A nanobody against a Penicillium receptor L-domain protein

A tryptophan on a strand near the end of the target chain marks this binding site, with leucines and a loop of charged residues nearby. The target is a receptor L-domain domain-containing protein from Penicillium, and the sequence shown may be one domain of it. All structures and binding effects described here are computed predictions, not measurements.

Target sequence: MRIVSAWQKAVAKSDACSSSVTISSQSDADKLSSCDRLDGSITISSSINGLLTINNVEEIKGALIAEGVSELTNPFVPDLESVQGGITLSNLNSLTTITMDALSQVSSSVLITGNPQLKTLGFQDLEKVEGQWELAG

Starting nanobody: QVQLQESGGGLVQAGGSLRLSCAASGSIDDIDITTWYRQAPGKQREWVATMFGNGRKLYASSVEGRFTLSRDNAKNTVYLQMNSLKPEDTAVYYCNLALDPEYYWGQGTQVTVSS

In silico complex, binder last:
Amino acid sequence: MRIVSAWQKAVAKSDACSSSVTISSQSDADKLSSCDRLDGSITISSSINGLLTINNVEEIKGALIAEGVSELTNPFVPDLESVQGGITLSNLNSLTTITMDALSQVSSSVLITGNPQLKTLGFQDLEKVEGQWELAG
Amino acid sequence: QVQLQESGGGLVQAGGSLRLSCAASGSIDDIDITTWYRQAPGKQREWVATMFGNGRKLYASSVEGRFTLSRDNAKNTVYLQMNSLKPEDTAVYYCNLALDPEYYWGQGTQVTVSS
């Protein structure tokens, strides 16, 4: 499996994995499942509601961004291990749960602000934030 | 209702130590996150250190190695041990407690480090 994983990583660096992505549907997120590494940023569009699942992505070299996505309740990103460009989850009126339990390192800031319904932060393995950490309602 | 009380600030010589306390009163049923911030006059509030409910700790690079978080669960208190203090550490220190569903802030405690 690990040798196959190295092959899959090389194959997963196709054009789809080398640019920034705006996710406007679960189908858009599902297209990222072939990318264990994304060279760009992920932006979650205001059209997303409820649970958004992003499987198999282990590294984002850009940022992970959701701002003003009023119906998003849970970004479920279970395999994510690192983010280089930072995480911004702001003004998400329906957000209750963040699930990133494999995330260990963020090379920039983690800004989680203006999320009045937020109950659960799934950062079980988080060990390092190189920028600022901000958690405010 | 939860209330936070910071204490332990004061005036200290460079190279000295202080221990700040962030004491919470009330019933706590969910995993909480305690964060220390500081703000010097004319500057933006900056992050200092964070403790998660599972005991995991994060530190800003400017304080790593000098400041240490600890917790006394029996007293619902998080401590920030500040060693090797520098004049640059002079600020009002605030604790923030994130509890489901609320965020609570203390009033702040002044730390002044003289050269």
């Amino acid at each position: 499996m690990r040798i196959v994983s190295a092959w899959q990583k090389a194959v997963a660096k196709s054009d789809a994995c080398s640019s920034s992505v705006t996710i406007s549907s679960q189908s858009d997120a599902d297209k990222l499942s072939s990318c264990d590494r994304l060279d760009g940023s992920i932006t979650i569009s205001s059209s997303i509601n409820g649970l958004l699942t992003i499987n198999n992505v282990e590294e984002i070299k850009g940022a992970l961004i959701a701002e003003g996505v009023s119906e998003l309740t849970n970004p479920f990103v279970p395999d994510l291990e690192s983010v280089q460009g930072g995480i911004t989850l702001s003004n998400l009126n329906s957000l209750t749960t963040i699930t990133m339990d494999a995330l260990s390192q963020v090379s920039s800031s983690v800004l989680i602000t203006g999320n009045p319904q937020l109950k659960t932060l799934g950062f079980q393995d988080l060990e390092k934030v190189e920028g600022q950490w901000e958690l405010a309602g | 209702q939860v209330q936070l009380q910071e204490s332990g600030g004061g005036l200290v010589q460079a190279g000295g130590s202080l221990r700040l306390s962030c004491a919470a009163s009330g019933s706590i049923d969910d995993i909480d996150i305690t964060t220390w911030y500081r703000q010097a006059p004319g500057k933006q509030r900056e992050w200092v250190a964070t403790m998660f409910g599972n005991g995991r700790k994060l530190y800003a690079s400017s304080v790593e190695g000098r400041f240490t978080l600890s917790r006394d669960n029996a007293k619902n208190t998080v401590y920030l041990q500040m060693n090797s203090l520098k004049p640059e550490d002079t600020a009002v220190y605030y604790c923030n407690l994130a509890l489901d569903p609320e965020y609570y802030w203390g009033q702040g405690t002044q730390v002044t480090v003289s050269s």

Numbering runs sequentially along each chain and follows no antibody scheme. At the start, the nanobody's Trp47, Thr50 and Phe52 lie against target Trp133. Each mutant alters the nanobody and is compared with the parent sequence, meaning the best design so far.

The mutation L58P replaces a CDR2 leucine that rests against target Leu126, Glu127 and Lys128. True or false: would this mutant be predicted to outperform the parent sequence? False, it is predicted to bind far worse. No reliable binding arrangement emerges, perhaps because proline both shortens the side chain's reach and constrains the backbone.

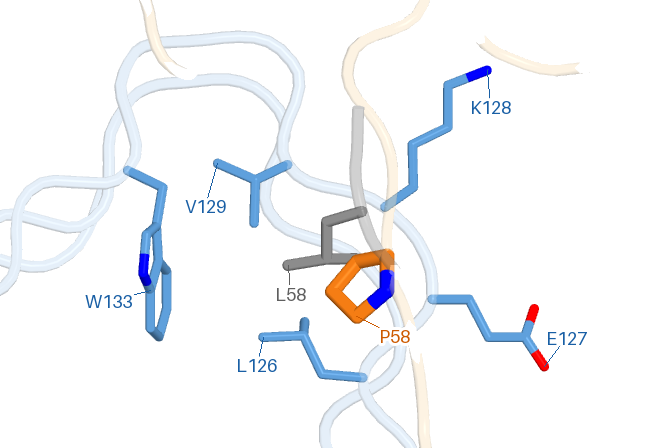
L58P is shown with the old side chain in gray, the new one in orange, and target residues including Leu126, Glu127 and Lys128 in blue. Here and below, any dashes link polar atoms that lie close in one sampled model; a bond that most other predictions lack is treated as absent in the text.

Nanobody Phe52, also in CDR2, touches target Trp133. Is predicted binding worse or better with F52P? Much worse. The nanobody cannot be placed with confidence. Proline probably covers the tryptophan poorly and may distort the loop.

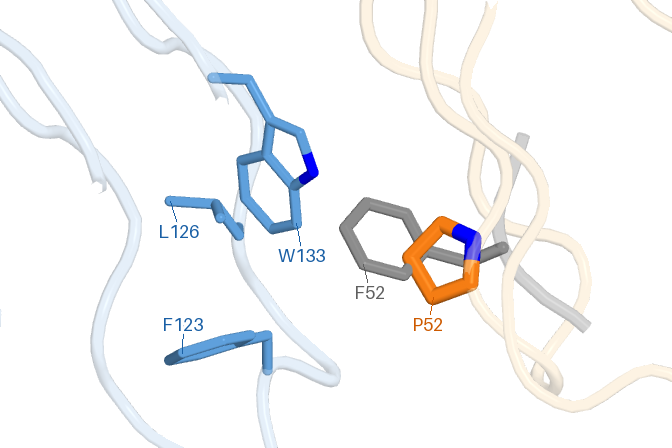
F52P is shown beside target Phe123, Leu126 and Trp133.

L58V puts a smaller hydrophobic residue where the nanobody's leucine meets target Leu126, Glu127 and Lys128. Is this mutant predicted to be the better binder? No, it is predicted to be far worse. Its position on the target is uncertain. Valine is shorter and branches next to the backbone, so the result suggests that shape matters here as well as hydrophobicity.

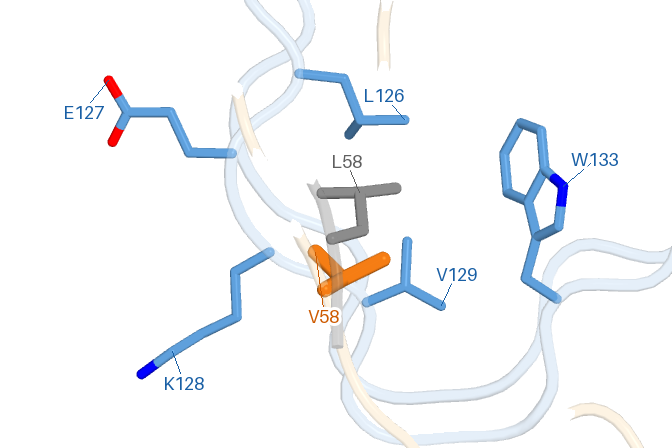
L58V appears with target Leu126 through Val129 and Trp133.

Consider R56E in CDR2. The arginine hydrogen bonds to the target backbone at Gln124 and Leu126, lies against Asp125 and Leu126, and forms a salt bridge with Glu127. Does the mutation raise, lower or preserve predicted binding? It lowers it sharply. No dependable complex results, plausibly because a negative charge now faces an acidic loop and cannot donate the same hydrogen bonds.

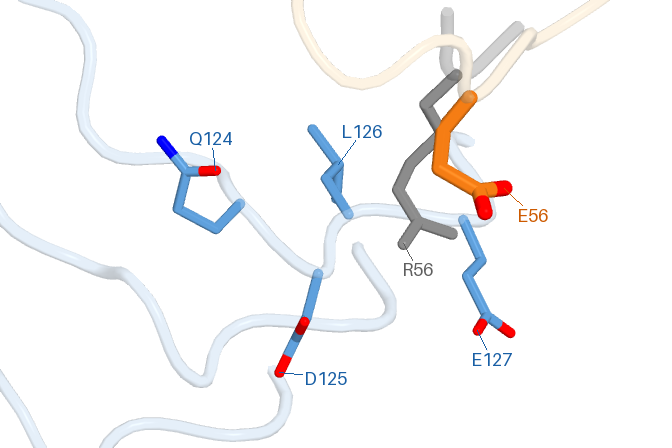
R56E is laid onto the parent's pose beside target Gln124 through Glu127.

I33T changes a CDR1 isoleucine touching target Leu121 and Leu135, while R56Y replaces the arginine paired with target Glu127. True or false: would this double mutant be expected to outperform the parent sequence? False, it is expected to fall far short. No trustworthy contacts can be read. Reduced hydrophobic contact or the missing positive charge could be responsible, but the two cannot be separated.

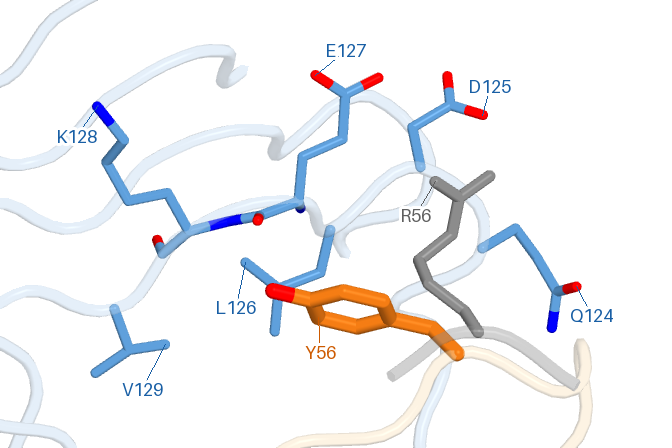
R56Y is shown along target Gln124 through Val129.

I33K puts a charge on the nanobody position facing target Leu121 and Leu135, and L58W enlarges the one beside target Leu126 through Lys128. Is modelled binding worse or better with both? Far worse. The complex is poorly defined. Lysine may be unwelcome among leucines and tryptophan may be too bulky, though neither is tested alone.

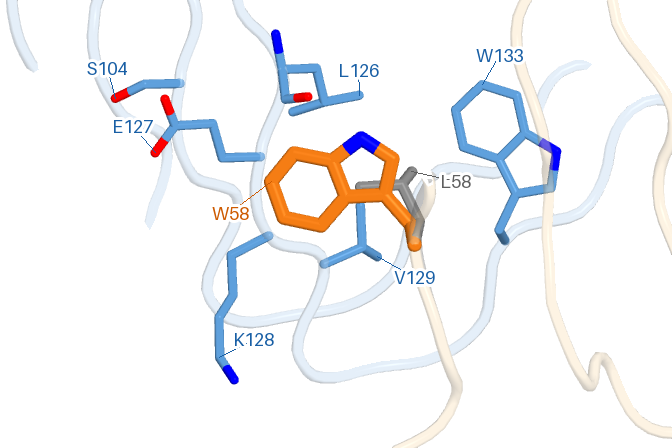
L58W is overlaid on the parent's pose near target Leu126 through Val129 and Trp133.

F52N exchanges the nanobody ring touching target Trp133 for a small amide. Is this mutant predicted to bind better? No, it is predicted to bind much worse. No convincing placement is found, and a polar asparagine is probably a poor partner for the tryptophan's broad nonpolar surface.

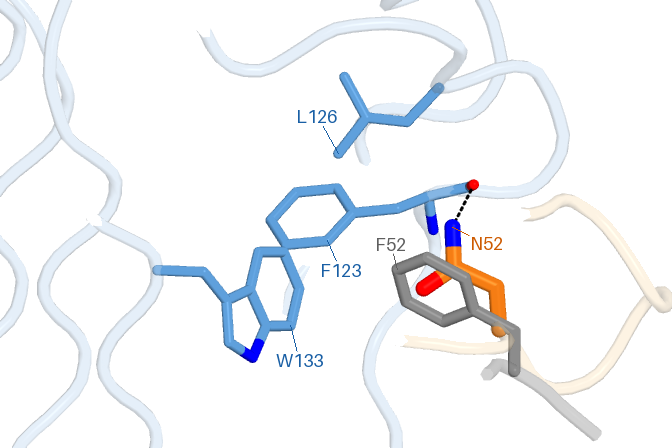
F52N appears near target Phe123, Leu126 and Trp133.

Consider F52Y, which adds a hydroxyl to that same ring beside target Trp133. Does it raise, lower or preserve computed binding? It lowers it greatly, so the starting design remains the parent sequence. There are no reliable contacts to explain this. One possibility is that the space cannot accommodate the added length and polarity.

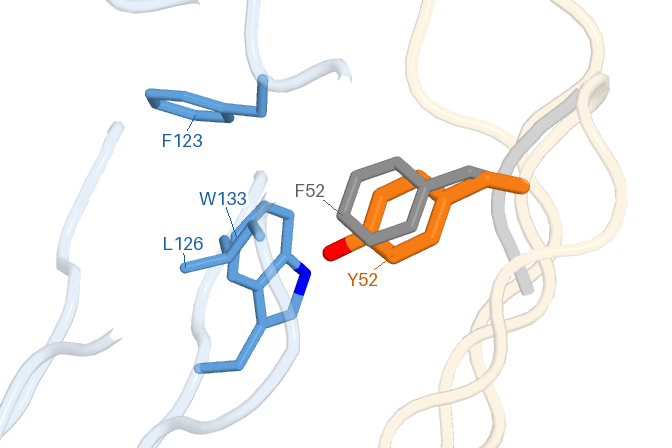
F52Y is laid onto the parent's pose with target Phe123, Leu126 and Trp133.

In the nanobody's CDR3, Tyr103 lies against target Leu135, Ala136 and Gly137. True or false: would Y103H be predicted to outperform the parent sequence? True, it is predicted to bind better, and the mutation is carried forward. Histidine keeps those contacts and adds a hydrogen bond to the backbone of Gly137, probably because its compact ring puts a nitrogen within reach. Elsewhere, nanobody Asn54 gains a hydrogen bond to target Gln124, and nanobody Leu58 now meets target Trp133.

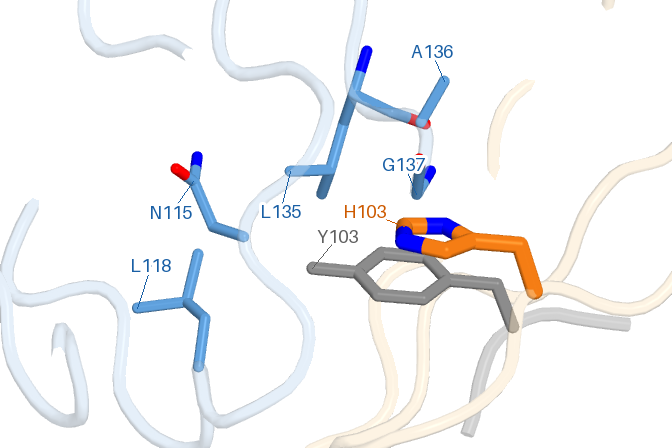
Y103H is shown with target Leu135, Ala136 and Gly137.

In this new parent, nanobody Phe52 touches target Phe123 and Trp133, and Ala98 in CDR3 touches target Leu135. Is predicted binding worse or better with F52L and A98F together? Better, and both join the parent sequence. Leu52 keeps Trp133 but gives up Phe123, while Phe98 spans target Leu118, Leu121 and Leu135. Nanobody Thr35 also settles against Trp133, and nanobody Arg56 stops resting on target Leu126. Fuller coverage of the leucine patch is a plausible reason, although neither mutation can take the credit alone.

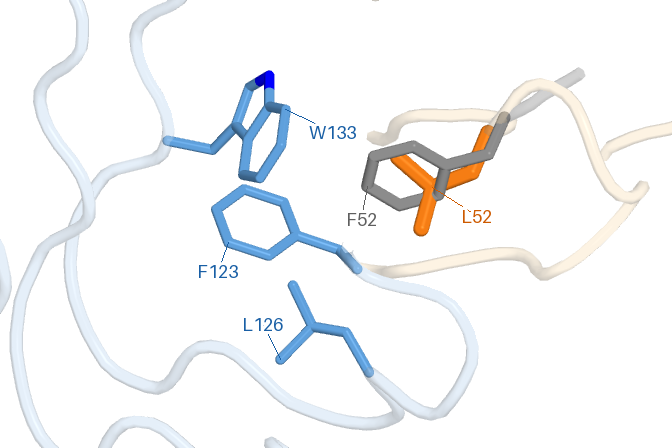
F52L is shown next to target Phe123, Leu126 and Trp133.

T35I replaces a CDR1 threonine that touches and hydrogen bonds to target Trp133, and D100Y replaces a CDR3 aspartate against target Lys119. Is this mutant predicted to be the better binder? No, it is predicted to be far worse. Tyr100 reaches target Gln117, Leu118 and Lys119, but Ile35 touches Trp133 without a hydrogen bond. The bonds from nanobody Thr50 to Trp133 and from nanobody Tyr37 to the target's Leu135 backbone also disappear, and nanobody Phe98 leaves target Leu121. These losses probably outweigh the tyrosine's wider reach.

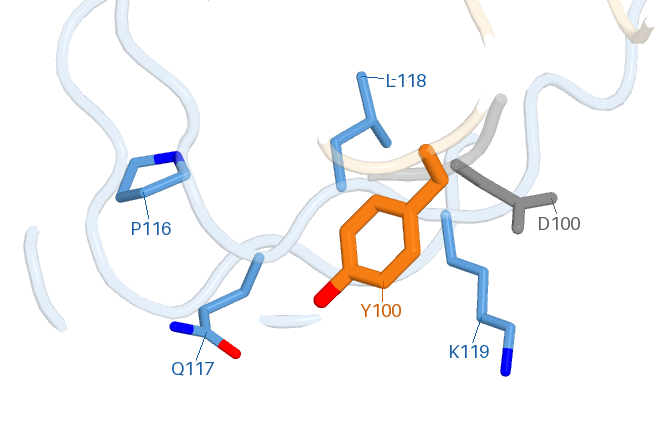
D100Y appears beside target Pro116 through Lys119.

Consider F98Y, at the nanobody ring that covers target Leu118, Leu121 and Leu135. Does it raise, lower or preserve expected binding? It lowers it by a wide margin. Tyrosine keeps Leu121 and Leu135 but trades packing against Leu118 for a hydrogen bond to its backbone. The nanobody also loses the contact of Ile33 with target Leu121, the packing of Thr35 against target Trp133, and the bond from Tyr37 to target Leu135. Accommodating the hydroxyl seems to disturb the surrounding fit, so a new hydrogen bond need not be a net gain.

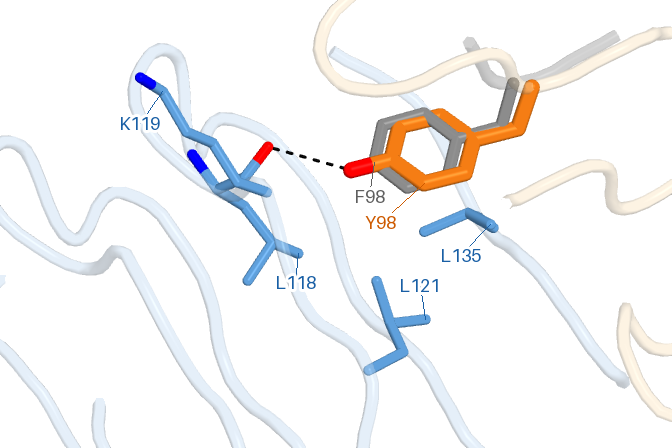
F98Y is shown among target Leu118, Lys119, Leu121 and Leu135.

Nanobody Leu58 now touches target Leu126, Glu127 and Trp133, and nanobody Asp100 touches target Lys119. True or false: would L58F with D100R be predicted to outperform the parent sequence? False, the pair is predicted to do much worse. Phe58 adds target Val129 and Arg100 stays against Lys119. However, the salt bridge from nanobody Glu64 to target Lys128 breaks, and the nanobody's Phe98 and His103 stop packing against target Leu118 and Gly137, respectively. The larger ring may shift the nanobody, or the arginine may be repelled by Lys119.

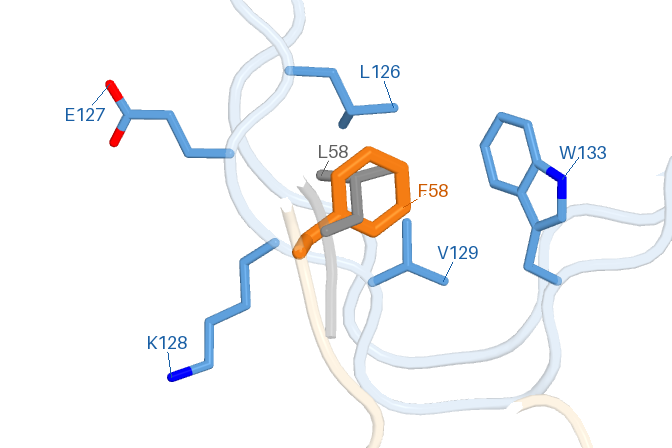
L58F is shown with target Leu126 through Val129 and Trp133.

Nanobody Ile33 still sits against target Leu121 and Leu135. Is computed binding worse or better with I33R? Far worse. No credible bound arrangement is found. Together with the earlier threonine and lysine mutants, this single change suggests that the leucine patch favors a nonpolar partner here.

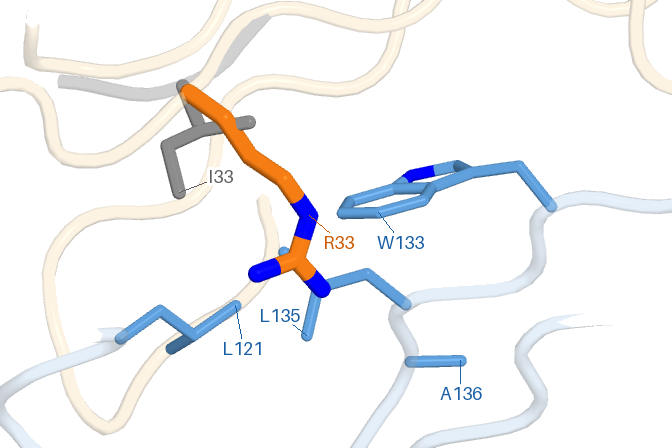
I33R is overlaid on the parent's pose near target Leu121, Trp133, Leu135 and Ala136.

T50R and L52I alter CDR2 residues that both touch target Trp133, with the threonine also hydrogen bonding to it. Is this mutant predicted to bind better? No, it is predicted to bind far worse. Its placement is too uncertain to interpret. Arginine may crowd the tryptophan, or isoleucine's branching may fit poorly, and the pair leaves the cause open.

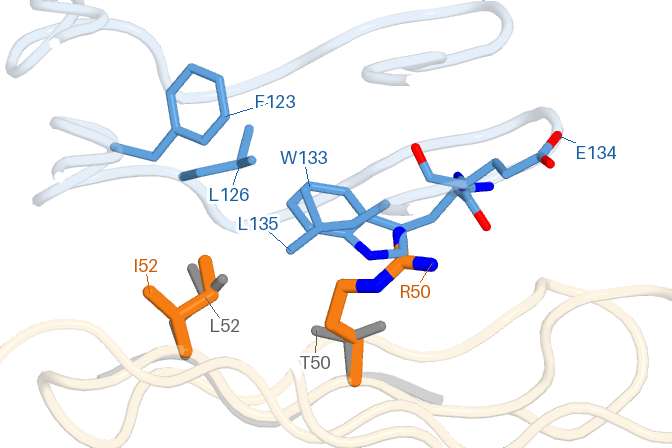
T50R and L52I are laid onto the parent's pose beside target Phe123, Leu126 and Trp133 through Leu135.

Consider R56A with H103N. In the parent sequence, Arg56 forms salt bridges with target Asp125 and Glu127 and bonds to the Gln124 backbone, while His103 lies along target Leu135 through Gly137 and bonds to the Gly137 backbone. Does the pair raise, lower or preserve predicted binding? It lowers it greatly. Ala56 only grazes target Leu126. Asn103 bonds to the backbone at Leu135 and Gly137 but packs only against Ala136, and nanobody Ile33, Thr35 and Tyr37 lose contacts too. Losing the charge pairing is a likely cause, consistent with the other Arg56 replacements, though the asparagine may contribute.

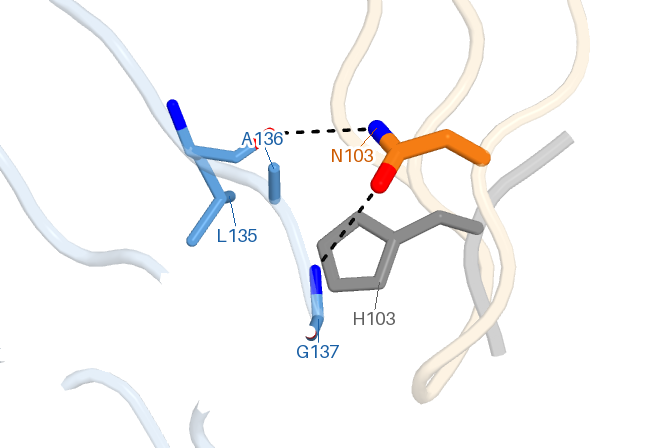
H103N appears with target Leu135, Ala136 and Gly137.

Pro101 in the nanobody's CDR3 rests against target Gln117. True or false: would P101G be expected to outperform the parent sequence? True, it is expected to bind better, and it is kept. Glycine merely brushes target Leu118 and Lys119, but its neighbor Asp100 exchanges packing against Lys119 for a backbone hydrogen bond with it. Removing the rigid proline probably lets the loop adopt the shape that bond needs.

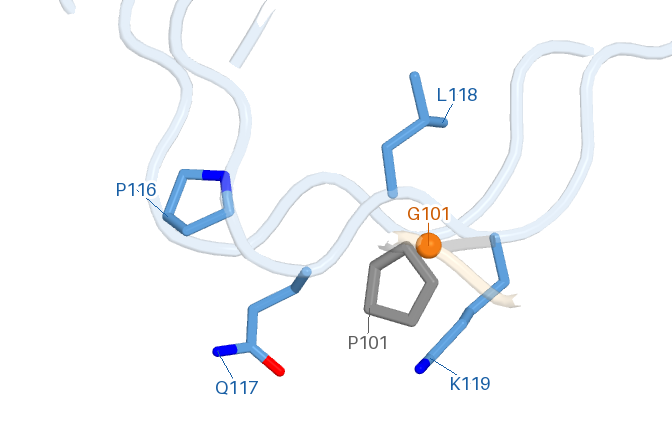
P101G is shown beside target Pro116 through Lys119.

The best design overall carries F52L, A98F, P101G and Y103H. It is predicted to bind far better than the starting nanobody, and its interface is modelled with confidence.

Final nanobody: QVQLQESGGGLVQAGGSLRLSCAASGSIDDIDITTWYRQAPGKQREWVATMLGNGRKLYASSVEGRFTLSRDNAKNTVYLQMNSLKPEDTAVYYCNLFLDGEHYWGQGTQVTVSS

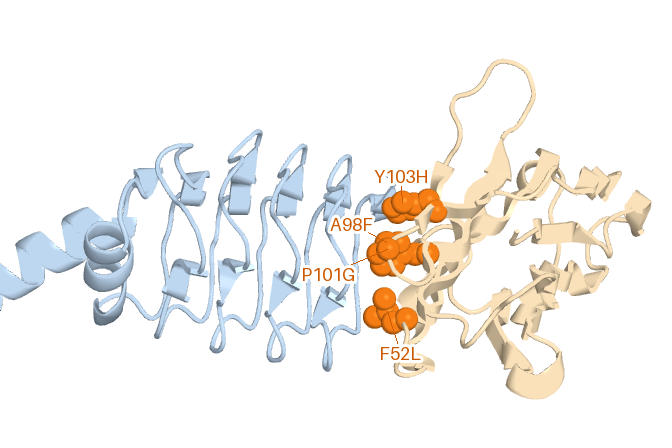
The whole final complex is shown with the target in pale blue, the nanobody in pale orange, and side chains that differ from the start as orange spheres.

What, then, does this target want from a binder? Around target Trp133, the predictions favor nonpolar packing from nanobody Trp47, Leu52 and Leu58, with the small Thr35 and Thr50 supplying hydrogen bonds. Over target Leu118, Leu121 and Leu135, they favor hydrophobic side chains such as the nanobody's Ile33 and Phe98. The charged loop calls for complementary charges, with nanobody Arg56 facing target Asp125 and Glu127, and nanobody Glu64 facing target Lys128. The target backbone offers hydrogen bonds to nanobody residues including Tyr37, Trp47, Asp100 and His103, and glycine at nanobody position 101 appears to help CDR3 take them up.

On the nanobody, the predictions argue against proline at 52 or 58, polar or charged groups at 33 and 52, a hydroxyl on the ring at 98, and giving up Arg56. Leucine is favored at 58 over both smaller and larger replacements, although the larger ones, like the changes to Thr35 and Thr50, are seen only alongside another mutation. A new contact tends to be a poor trade when it unsettles the packing and hydrogen bonds already in place.